# A helical minibinder against a Gordonibacter BrxB domain protein

The starting design was an 80-residue helical minibinder with a short loop between its first two helices and a very acidic stretch further along. It had no reliable placement on its target, a BREX protein BrxB domain-containing protein from Gordonibacter sp.

Target sequence: MTALASRRTQLPQQQFQHKCATLIERLADPDFLAVRGLGNEVGLFMFCYDPALELQARSFLTHIAEEAQAGRLPCCIQERNLFDILLELCEEEEILEDLVQLEAEEGTQSLLEEIKSIITPNMFAQRIAEGDFSPGDVVVVTGVGEVYPIARAHAILNNIQHIFPENPVVLFYPGSFDGQTLSLFTGESAGVGDGNYYRAFNLI

Starting binder: MDSKEIYKLQEKVIQLFYKLRFKGNLALLLFLKKIFNKVYKKILKKKKNGDDDDDDDDDLEEFYNILEYIVEELEEIKYN

Here is the predicted structure of the unmutated complex.
């Protein structure tokens, strides 16, 4: 007997769990960790997930970071959250408190214009690249949904495509990638085009 | 505050941000995340070091209460 009523409630979760299992297999693969076997492609990988599963994606990242720290995965997770970076940049530019008043008085569009005039995609890329990286480190970029539309993932990724020749970079992306186009917030939303990435990205 | 409470609050913060950032609340959500990050870092540092400083506990509870209040106010906006 097919459990017709229950099939629909499990399919998105099953797809997510398969993607999680696939990422875990990659994190244990010495060729992945050494960025080998890509030919002309860079070591930039997309972990796309349904935006409705954001909390599960965060729990999954916490889990694999804990497994790596415990030595049960042969990698070290170096997380870079774009929204935390945004806050750090706003504090360094001493603008954060001004933004509250600006939005209250002039609206969200004025706030977005002000932030974008001061904080650029290259500044995000520089902060992602800060620190020391060793063989076996995996750079995990998160917070894509949190920074949209203040910053767009494709612009940031264009600035980091070749920074990490010896470490894989995994982007947690609440959307989809069809091999050419990133679409943010797919699922219940119509999605938002986030740019074209033709030959630089690998799906997980 | 235990880890279950901070996880529940994290859940609320994420949902509020996802729903409200385009409704004129973006700067307030930036501040909410900043405060949450400070509380979260203090909780992790306290658990790791086993520090039992009463002044630190009072500060954490106050920050948590502020976060919870802001989250509740924003949730009312979300449903109106």
């Amino acid at each position: 007997m097919t459990a017709l009523a229950s099939r629909r409630t499990q399919l998105p979760q099953q797809q997510f769990q398969h993607k999680c299992a696939t990422l875990i297999e990659r994190l244990a693969d010495p060729d992945f960790l050494a960025v080998r076997g890509l030919g002309n492609e860079v070591g930039l990988f997309m972990f796309c997930y349904d935006p409705a599963l954001e909390l599960q994606a965060r729990s999954f990242l916490t889990h694999i970071a804990e497994e790596a720290q415990a030595g049960r995965l042969p990698c070290c997770i170096q997380e870079r959250n774009l929204f935390d970076i945004l806050l750090e940049l706003c504090e360094e530019e001493e603008i954060l408190e001004d933004l509250v008043q600006l939005e209250a008085e002039e609206g969200t569009q004025s706030l977005l214009e002000e932030i974008k005039s001061i904080i650029t995609p290259n500044m995000f890329a520089q902060r992602i690249a800060e620190g020391d990286f060793s063989p076996g480190d995996v750079v995990v970029v998160t917070g894509v949904g949190e920074v949209y539309p203040i910053a767009r993932a494709h612009a940031i990724l264009n600035n980091i495509q070749h920074i990490f020749p010896e470490n894989p970079v995994v982007l947690f992306y609440p959307g989809s990638f069809d091999g050419q186009t990133l679409s943010l917030f797919t699922g219940e939303s119509a999605g938002v085009g986030d740019g074209n990435y033709y030959r630089a990205f690998n799906l997980i | 505050m235990d880890s279950k409470e901070i996880y529940k609050l994290q859940e609320k913060v994420i949902q509020l941000f996802y729903k409200l950032r385009f409704k004129g609340n973006l700067a307030l959500l930036l501040f909410l995340k900043k405060i949450f990050n400070k509380v979260y870092k203090k909780i992790l540092k306290k658990k790791k070091n086993g520090d039992d400083d009463d002044d630190d506990d009072d500060d954490l509870e106050e920050f948590y209460n502020i976060l919870e209040y802001i989250v509740e106010e924003l949730e009312e906006i979300k449903y109106n």

All structures and changes in binding described here were predicted, and none was measured. Each variant was built on and compared with the template, meaning the best design up to that point. Mutations always refer to the binder.

## The first two helices and their connecting loop

Phe17Ile/Arg21Ile ranked worse than the starting design. It replaced an aromatic ring in helix 1 and a positive charge in the loop with branched hydrocarbon. Neither design docked convincingly, so contacts could not explain the drop.

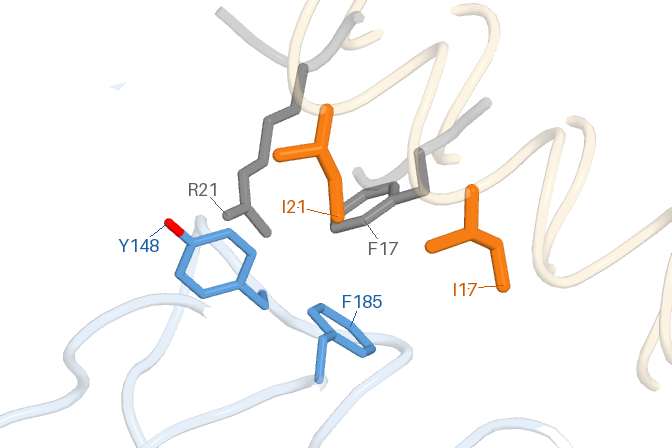
Phe17Ile/Arg21Ile near target Tyr148 and Phe185, with the old binder laid onto the new pose; in the close-ups, old side chains are gray, new ones orange and target residues blue. Only one of the repeated predictions is pictured each time, with dashes for its possible hydrogen bonds; some don't hold up in repeat predictions, and the text doesn't count them.

Leu30Asp/Asn37Met underperformed in silico. Helix 2 traded a hydrophobic side chain for an acid and, two turns later, an amide for a thioether. The binder's position remained uncertain.

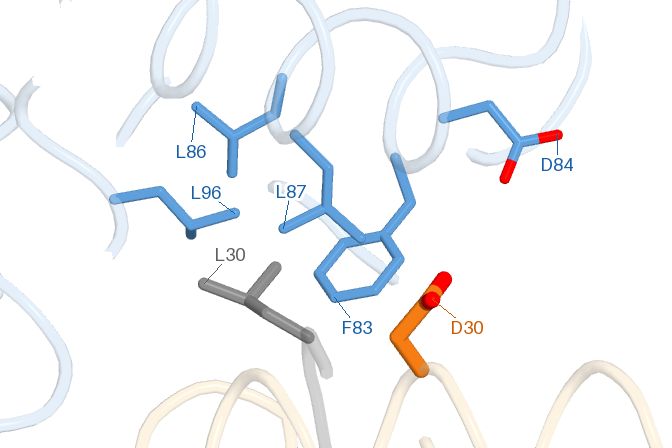
Leu30Asp with target Phe83, Asp84, Leu86, Leu87 and Leu96.

For Arg21Ile alone, the predicted effect was negative. Removing the loop arginine was thus enough to lower the ranking, although there was no trustworthy pose to show why.

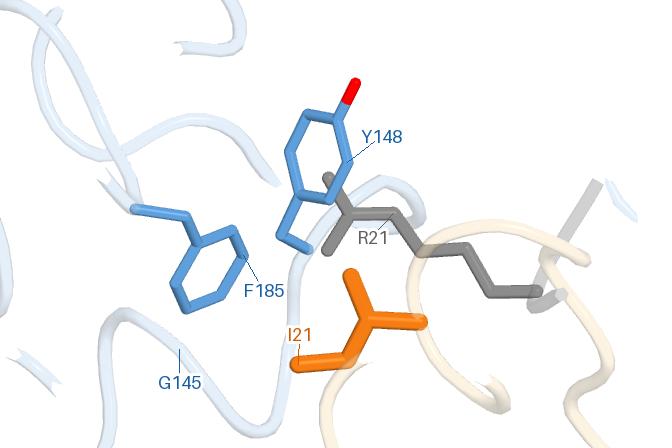
Arg21Ile near target Gly145, Tyr148 and Phe185, with the old binder laid onto the new pose.

Tyr7Phe/Leu30Glu ranked below the starting design, again without a settled pose. It removed a hydroxyl from helix 1 and put another acid at position 30. Both acids might have been poor substitutes for leucine, but each came with a second mutation.

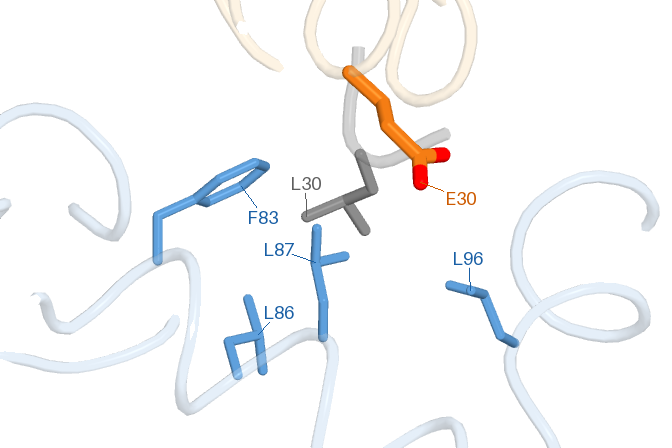
Leu30Glu with target Phe83, Leu86, Leu87 and Leu96.

Ile14Glu/Phe22Gly was predicted to boost binding greatly and became the template. The binder now had a defined pose, yet the new residues contributed little directly: Glu14 grazed target Leu55, and Gly22 only brushed target Gly145 and Tyr148. Losing the phenyl ring may have let the loop approach the target or bend more freely, though the two mutations were not separated.

In this pose, helix 1 lay against target Leu55, and binder Arg21 reached the acidic pair Glu54 and Glu146. Helix 2 ran from target Glu103 toward Asp84.

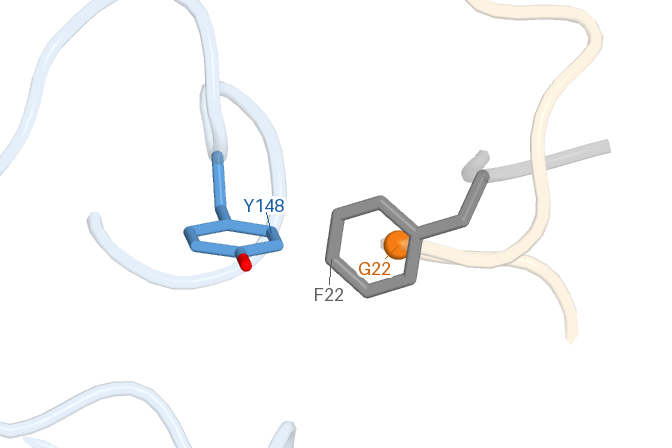
Phe22Gly beside target Tyr148, with the old binder laid onto the new pose.

## The helix flanks and the loop

Gln15Arg/Leu28Met/Asn37Asp outperformed the template in silico and was carried forward. Arg15 rested on target Leu55 as the glutamine had, and Met28 kept the backbone hydrogen bond to target Glu103. Position 37 gave up a hydrogen bond to target Asp84 and put a like charge near it, while binder Lys33 gained packing against that same aspartate. Asp37 might have helped position the lysine a turn away, but these contacts did not clearly account for the gain.

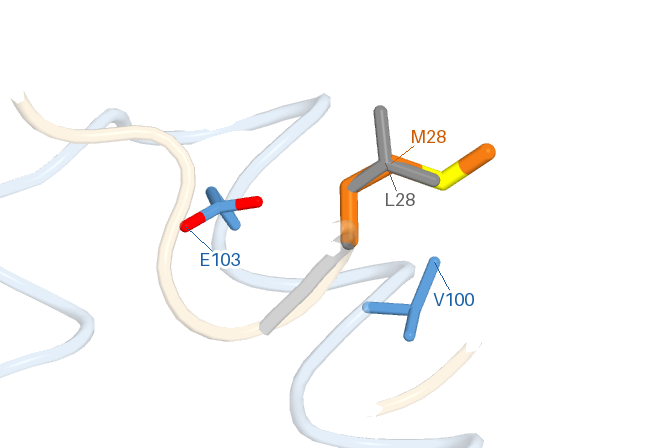
Leu28Met with target Val100 and Glu103.

Arg21Asn/Gly22Ser/Asn25His ranked far worse. Arg21 had formed salt bridges with target Glu54 and Glu146, hydrogen-bonded to the backbone of Pro51, and packed against Gly145, Pro174 and Phe185. The short, neutral asparagine held no lasting contact.

Ser22 gained a hydrogen bond to the backbone of target Tyr148, and the His25 backbone gained one to Glu103, but binder Met28 lost its own bond to that glutamate. The missing arginine network was the likeliest cause, though all three mutations could have contributed.

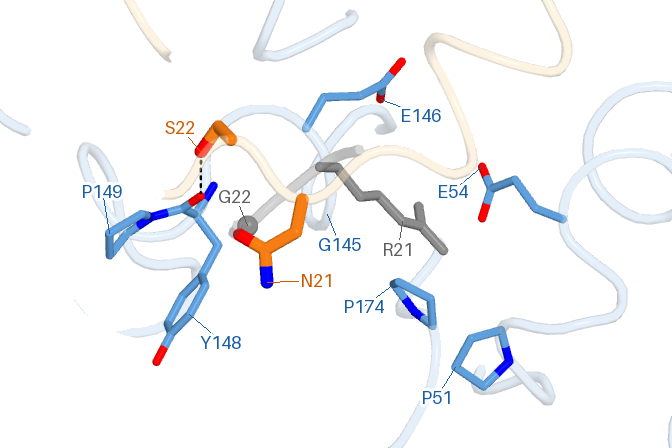
Arg21Asn/Gly22Ser with target Pro51, Glu54, Gly145, Glu146, Tyr148 and Pro174.

The predicted effect of Tyr18Ile was positive, and this variant became the template. The tyrosine had packed against target Glu54, Leu55, Arg58 and Glu146 and hydrogen-bonded to Arg58. Isoleucine kept the packing on Glu54, Leu55 and Arg58 but gave up the rest, and binder Lys34 lost a salt bridge to target Glu97.

The design therefore improved while shedding contacts. A compact aliphatic group may have fitted better against the leucine and the hydrocarbon stems of its charged neighbours.

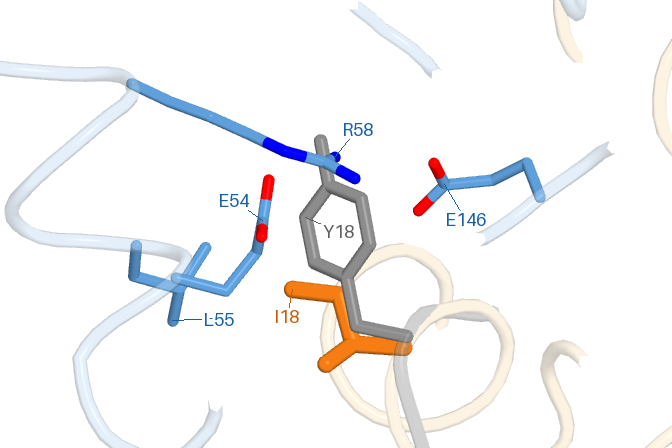
Tyr18Ile with target Glu54, Leu55, Arg58 and Glu146.

## Helix 2 and the surface around Glu103

Phe31Met/Lys33Val/Lys34Tyr was predicted to diminish binding sharply, and the binder no longer docked with any certainty. In the template, Phe31 packed on target Val100. Lys33 lay across target Phe83 and Leu87 and paired with Asp84, while Lys34 lay on Leu87 and paired with Glu91.

Lysine suited this border because its stem could cover hydrophobic residues while its tip reached an acid. Valine and tyrosine could not form those salt bridges, a plausible cause of the decline, though losing the Phe31 ring may also have mattered.

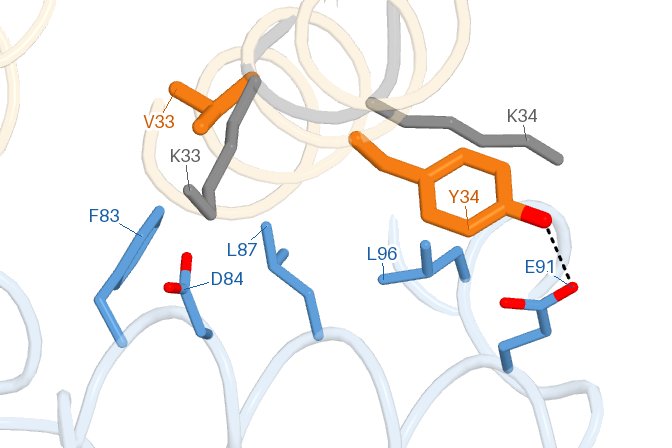
Lys33Val/Lys34Tyr with target Phe83, Asp84, Leu87, Glu91 and Leu96.

Leu26Asn ranked about level with the template and was not adopted. Asparagine kept the packing on target Ile150 and the backbone hydrogen bond to Glu103, and it exchanged packing on Leu86 for a side-chain hydrogen bond to Glu103.

Nearby, binder Leu30 and Phe31 gained packing on target Leu96, while Ala27 lost some packing and Met28 lost its backbone bond. Gains and losses apparently balanced, suggesting that position 26 did not strictly need a hydrophobic side chain.

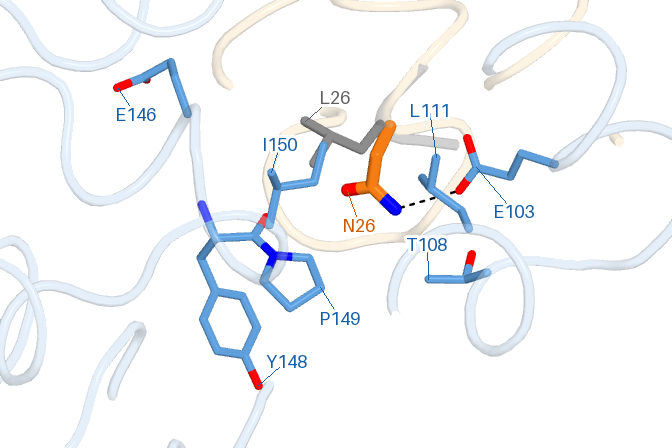
Leu26Asn with target Glu103, Thr108, Leu111, Tyr148 and Ile150.

Ile18Trp/Leu26Thr underperformed in silico. Despite its size, tryptophan packed only on target Glu54, giving up Leu55 and Arg58. Threonine kept Ile150 and the backbone bond to Glu103 but lost Leu86, without making the side-chain bond that asparagine had. The indole may have been too bulky for its site, although either mutation could have carried the cost.

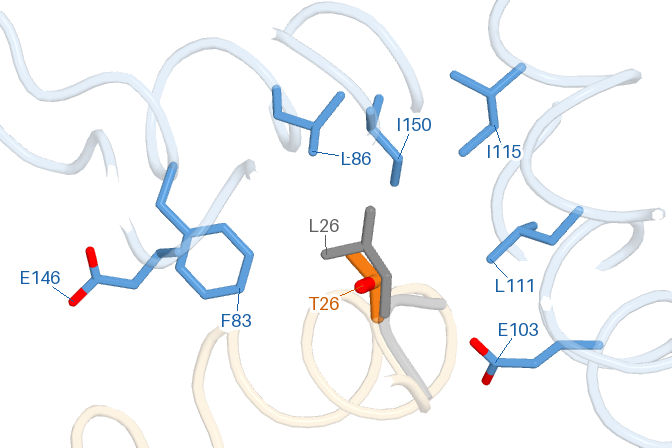
Leu26Thr with target Phe83, Leu86, Glu103, Leu111 and Ile150.

## Position 21 and the acidic patch

Glu11Gln/Arg21Ile/Asp37Asn ranked far below the template. Position 11 had no persistent contact before or after. Ile21 still packed on target Gly145 and Glu146 but lost the salt bridges and the hydrogen bond to Pro51. Asn37 removed the like charge near target Asp84 and only skimmed that residue and Leu87, while binder Lys33 lost its packing on Asp84. Any relief of repulsion evidently did not cover the losses.

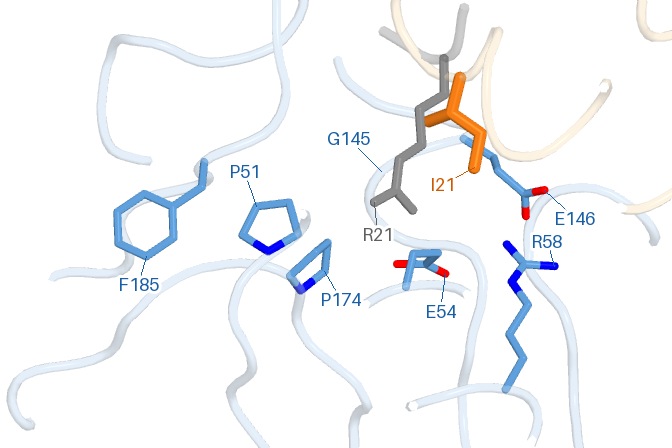
Arg21Ile with target Pro51, Glu54, Arg58, Gly145, Glu146, Pro174 and Phe185.

Arg21Ile by itself, now in a docked template, was predicted to diminish binding. Of the arginine's network, only packing on target Glu146 remained. Arginine's reach and charge seemed worth the cost of lying near target Arg58. The drop was smaller than in the preceding variant, implying that Glu11Gln, Asp37Asn or both had added to the penalty there.

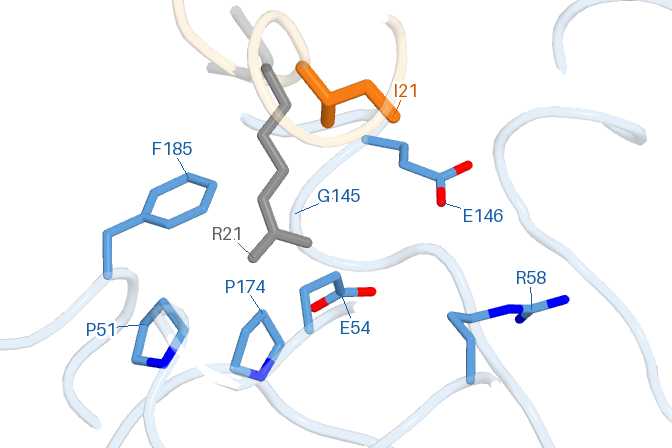
Arg21Ile alone, with target Pro51, Glu54, Arg58, Glu146 and Phe185.

With Arg21His, the predicted effect was negative. Histidine packed on target Gly145 and Glu146 but formed no salt bridge and did not engage Pro51. Being shorter and mostly uncharged at neutral pH, it probably could not span the two glutamates, so polarity alone was no substitute for arginine.

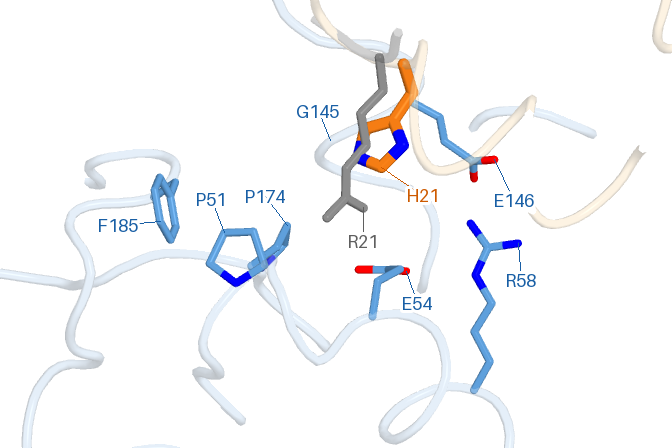
Arg21His with target Pro51, Glu54, Gly145, Glu146 and Pro174.

## The hydrophobic surfaces on either side of the loop

Leu30Ile/Asp37Asn underperformed by a wide margin in silico. Locally, both changes looked reasonable. Ile30 kept the leucine's packing on target Phe83, Leu86 and Leu87 and added Leu96, and Asn37 hydrogen-bonded to target Asp84.

Elsewhere, binder Leu26 moved from target Leu86 toward Thr108 and Leu111, Met28 lost its backbone bond to Glu103, and Arg21 lost Pro174. The β-branched isoleucine may have altered how helix 2 sat, but Asp37Asn had now appeared in two large drops, and the contacts did not settle the cause.

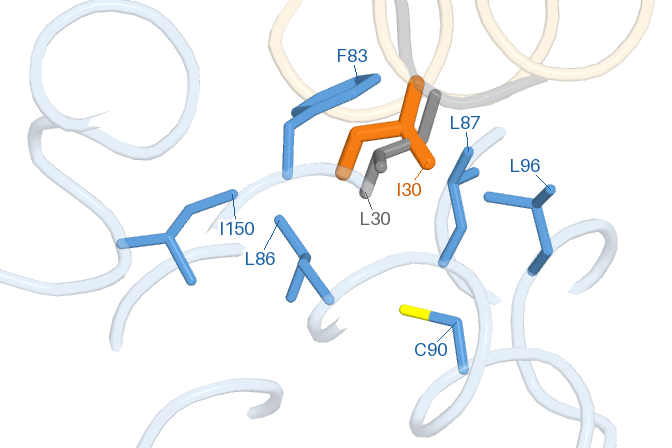
Leu30Ile with target Phe83, Leu86, Leu87, Cys90, Leu96 and Ile150.

Glu11Gln/Ile18Trp/Asp57Glu ranked much worse, and the pose shifted. Trp18 left the isoleucine's site for target Gly145, Pro174 and Phe185, the surface that Arg21 had covered in the template. Arg21 lost its salt bridge to target Glu54.

Binder Tyr7, Gln10, Gln11 and Glu14 now met target Leu55 in place of Arg15, while position 57 in helix 3 stayed out of steady contact. The indole may have pulled helix 1 out of register, though it was never tested alone.

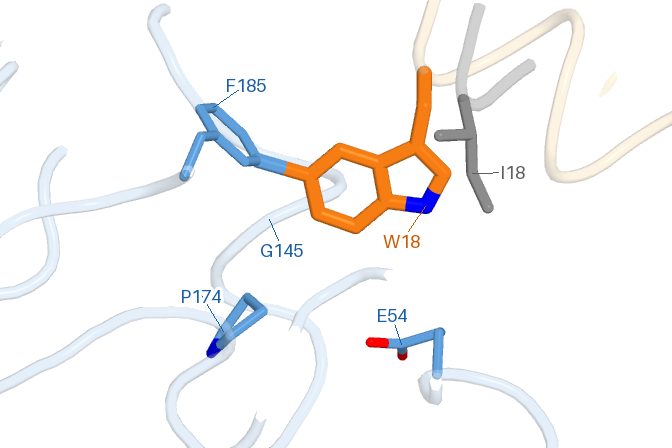
Ile18Trp with target Glu54, Gly145, Pro174 and Phe185, with the old binder laid onto the new pose.

Arg21Tyr/Ala27Leu was predicted to weaken binding severely and left no dependable pose. Tyrosine could not supply the arginine's charge. Ala27 had nestled among target Leu99, Val100, Glu103 and Leu111, with its backbone bonded to Glu103, so leucine may have been too large. Other replacements of Arg21 had remained docked, which hinted at crowding by Leu27 but did not exclude the tyrosine.

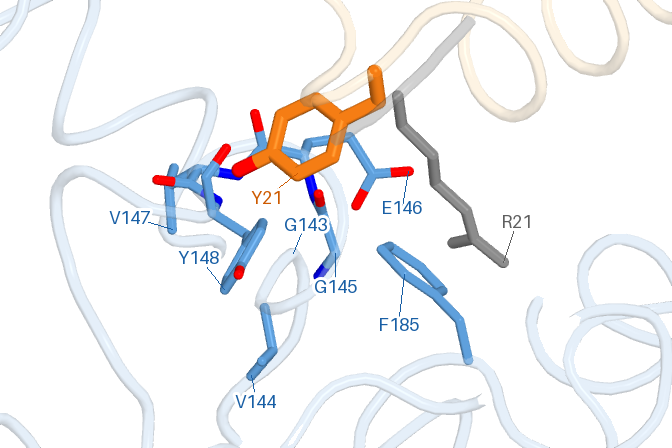
Arg21Tyr near target Gly145, Glu146, Tyr148 and Phe185, with the variant laid onto the earlier design's pose.

For Ile18Trp/Leu26Thr/Phe31Leu, the predicted effect was strongly negative. Trp18 and Thr26 made the same reduced contacts as when paired earlier, and Leu31 still packed on target Val100. However, binder Arg21 lost its salt bridge to target Glu146 and its packing on Pro174. Phe31Leu was the only difference from that milder double mutant, suggesting that the ring helped hold the arrangement together, at least in this background.

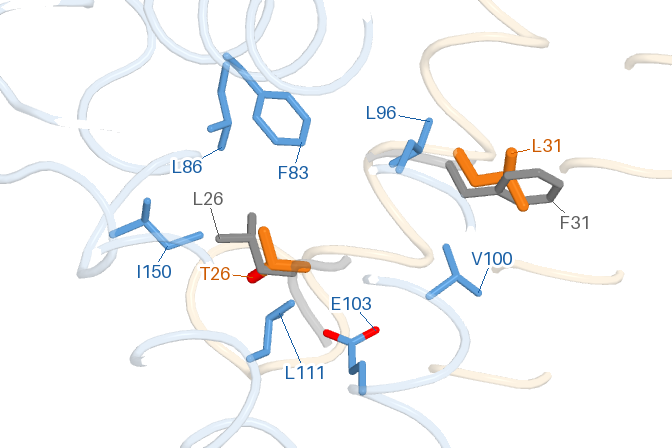
Leu26Thr/Phe31Leu with target Phe83, Leu86, Leu96, Val100, Glu103, Leu111 and Ile150.

## The best design and the target's preferences

The best design was the template established by Tyr18Ile, carrying Ile14Glu/Gln15Arg/Tyr18Ile/Phe22Gly/Leu28Met/Asn37Asp. It ranked far better than the start, and its interface was predicted with confidence.

Final binder: MDSKEIYKLQEKVERLFIKLRGKGNLAMLLFLKKIFDKVYKKILKKKKNGDDDDDDDDDLEEFYNILEYIVEELEEIKYN

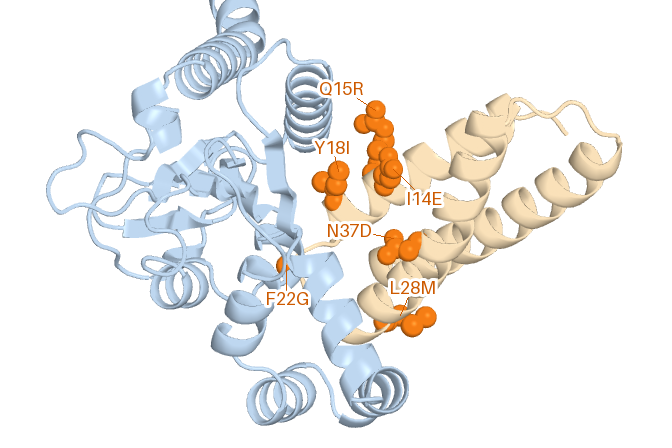
The whole final complex, with the target pale blue, the binder pale orange and side chains that differ from the start as orange spheres.

The predictions most clearly favored arginine at binder position 21, bridging target Glu54 and Glu146 and reaching the Pro51 backbone. Isoleucine and histidine each fell short there. Beside it, they favored compact isoleucine over tyrosine at position 18, against target Glu54, Leu55 and Arg58, with Arg15 also covering Leu55. Gly22 and Glu14 arrived together with the largest gain and were best kept as a pair.

On helix 2, the favored arrangement presented the backbone of residues 26 to 28 to target Glu103, with either leucine or asparagine at 26. A small Ala27 fitted against target Leu99, Val100 and Leu111, Leu30 covered Phe83, Leu86 and Leu87, and Phe31 rested on Val100. Lys33 and Lys34 paired with target Asp84 and Glu91 at the edge.

Beyond replacing Arg21, the predictions argued against tryptophan at 18, more bulk at 27, acids or isoleucine at 30, loss of the Phe31 ring or the lysines, and reverting Asp37 to asparagine. These warnings all came from combined mutations and were correspondingly less certain.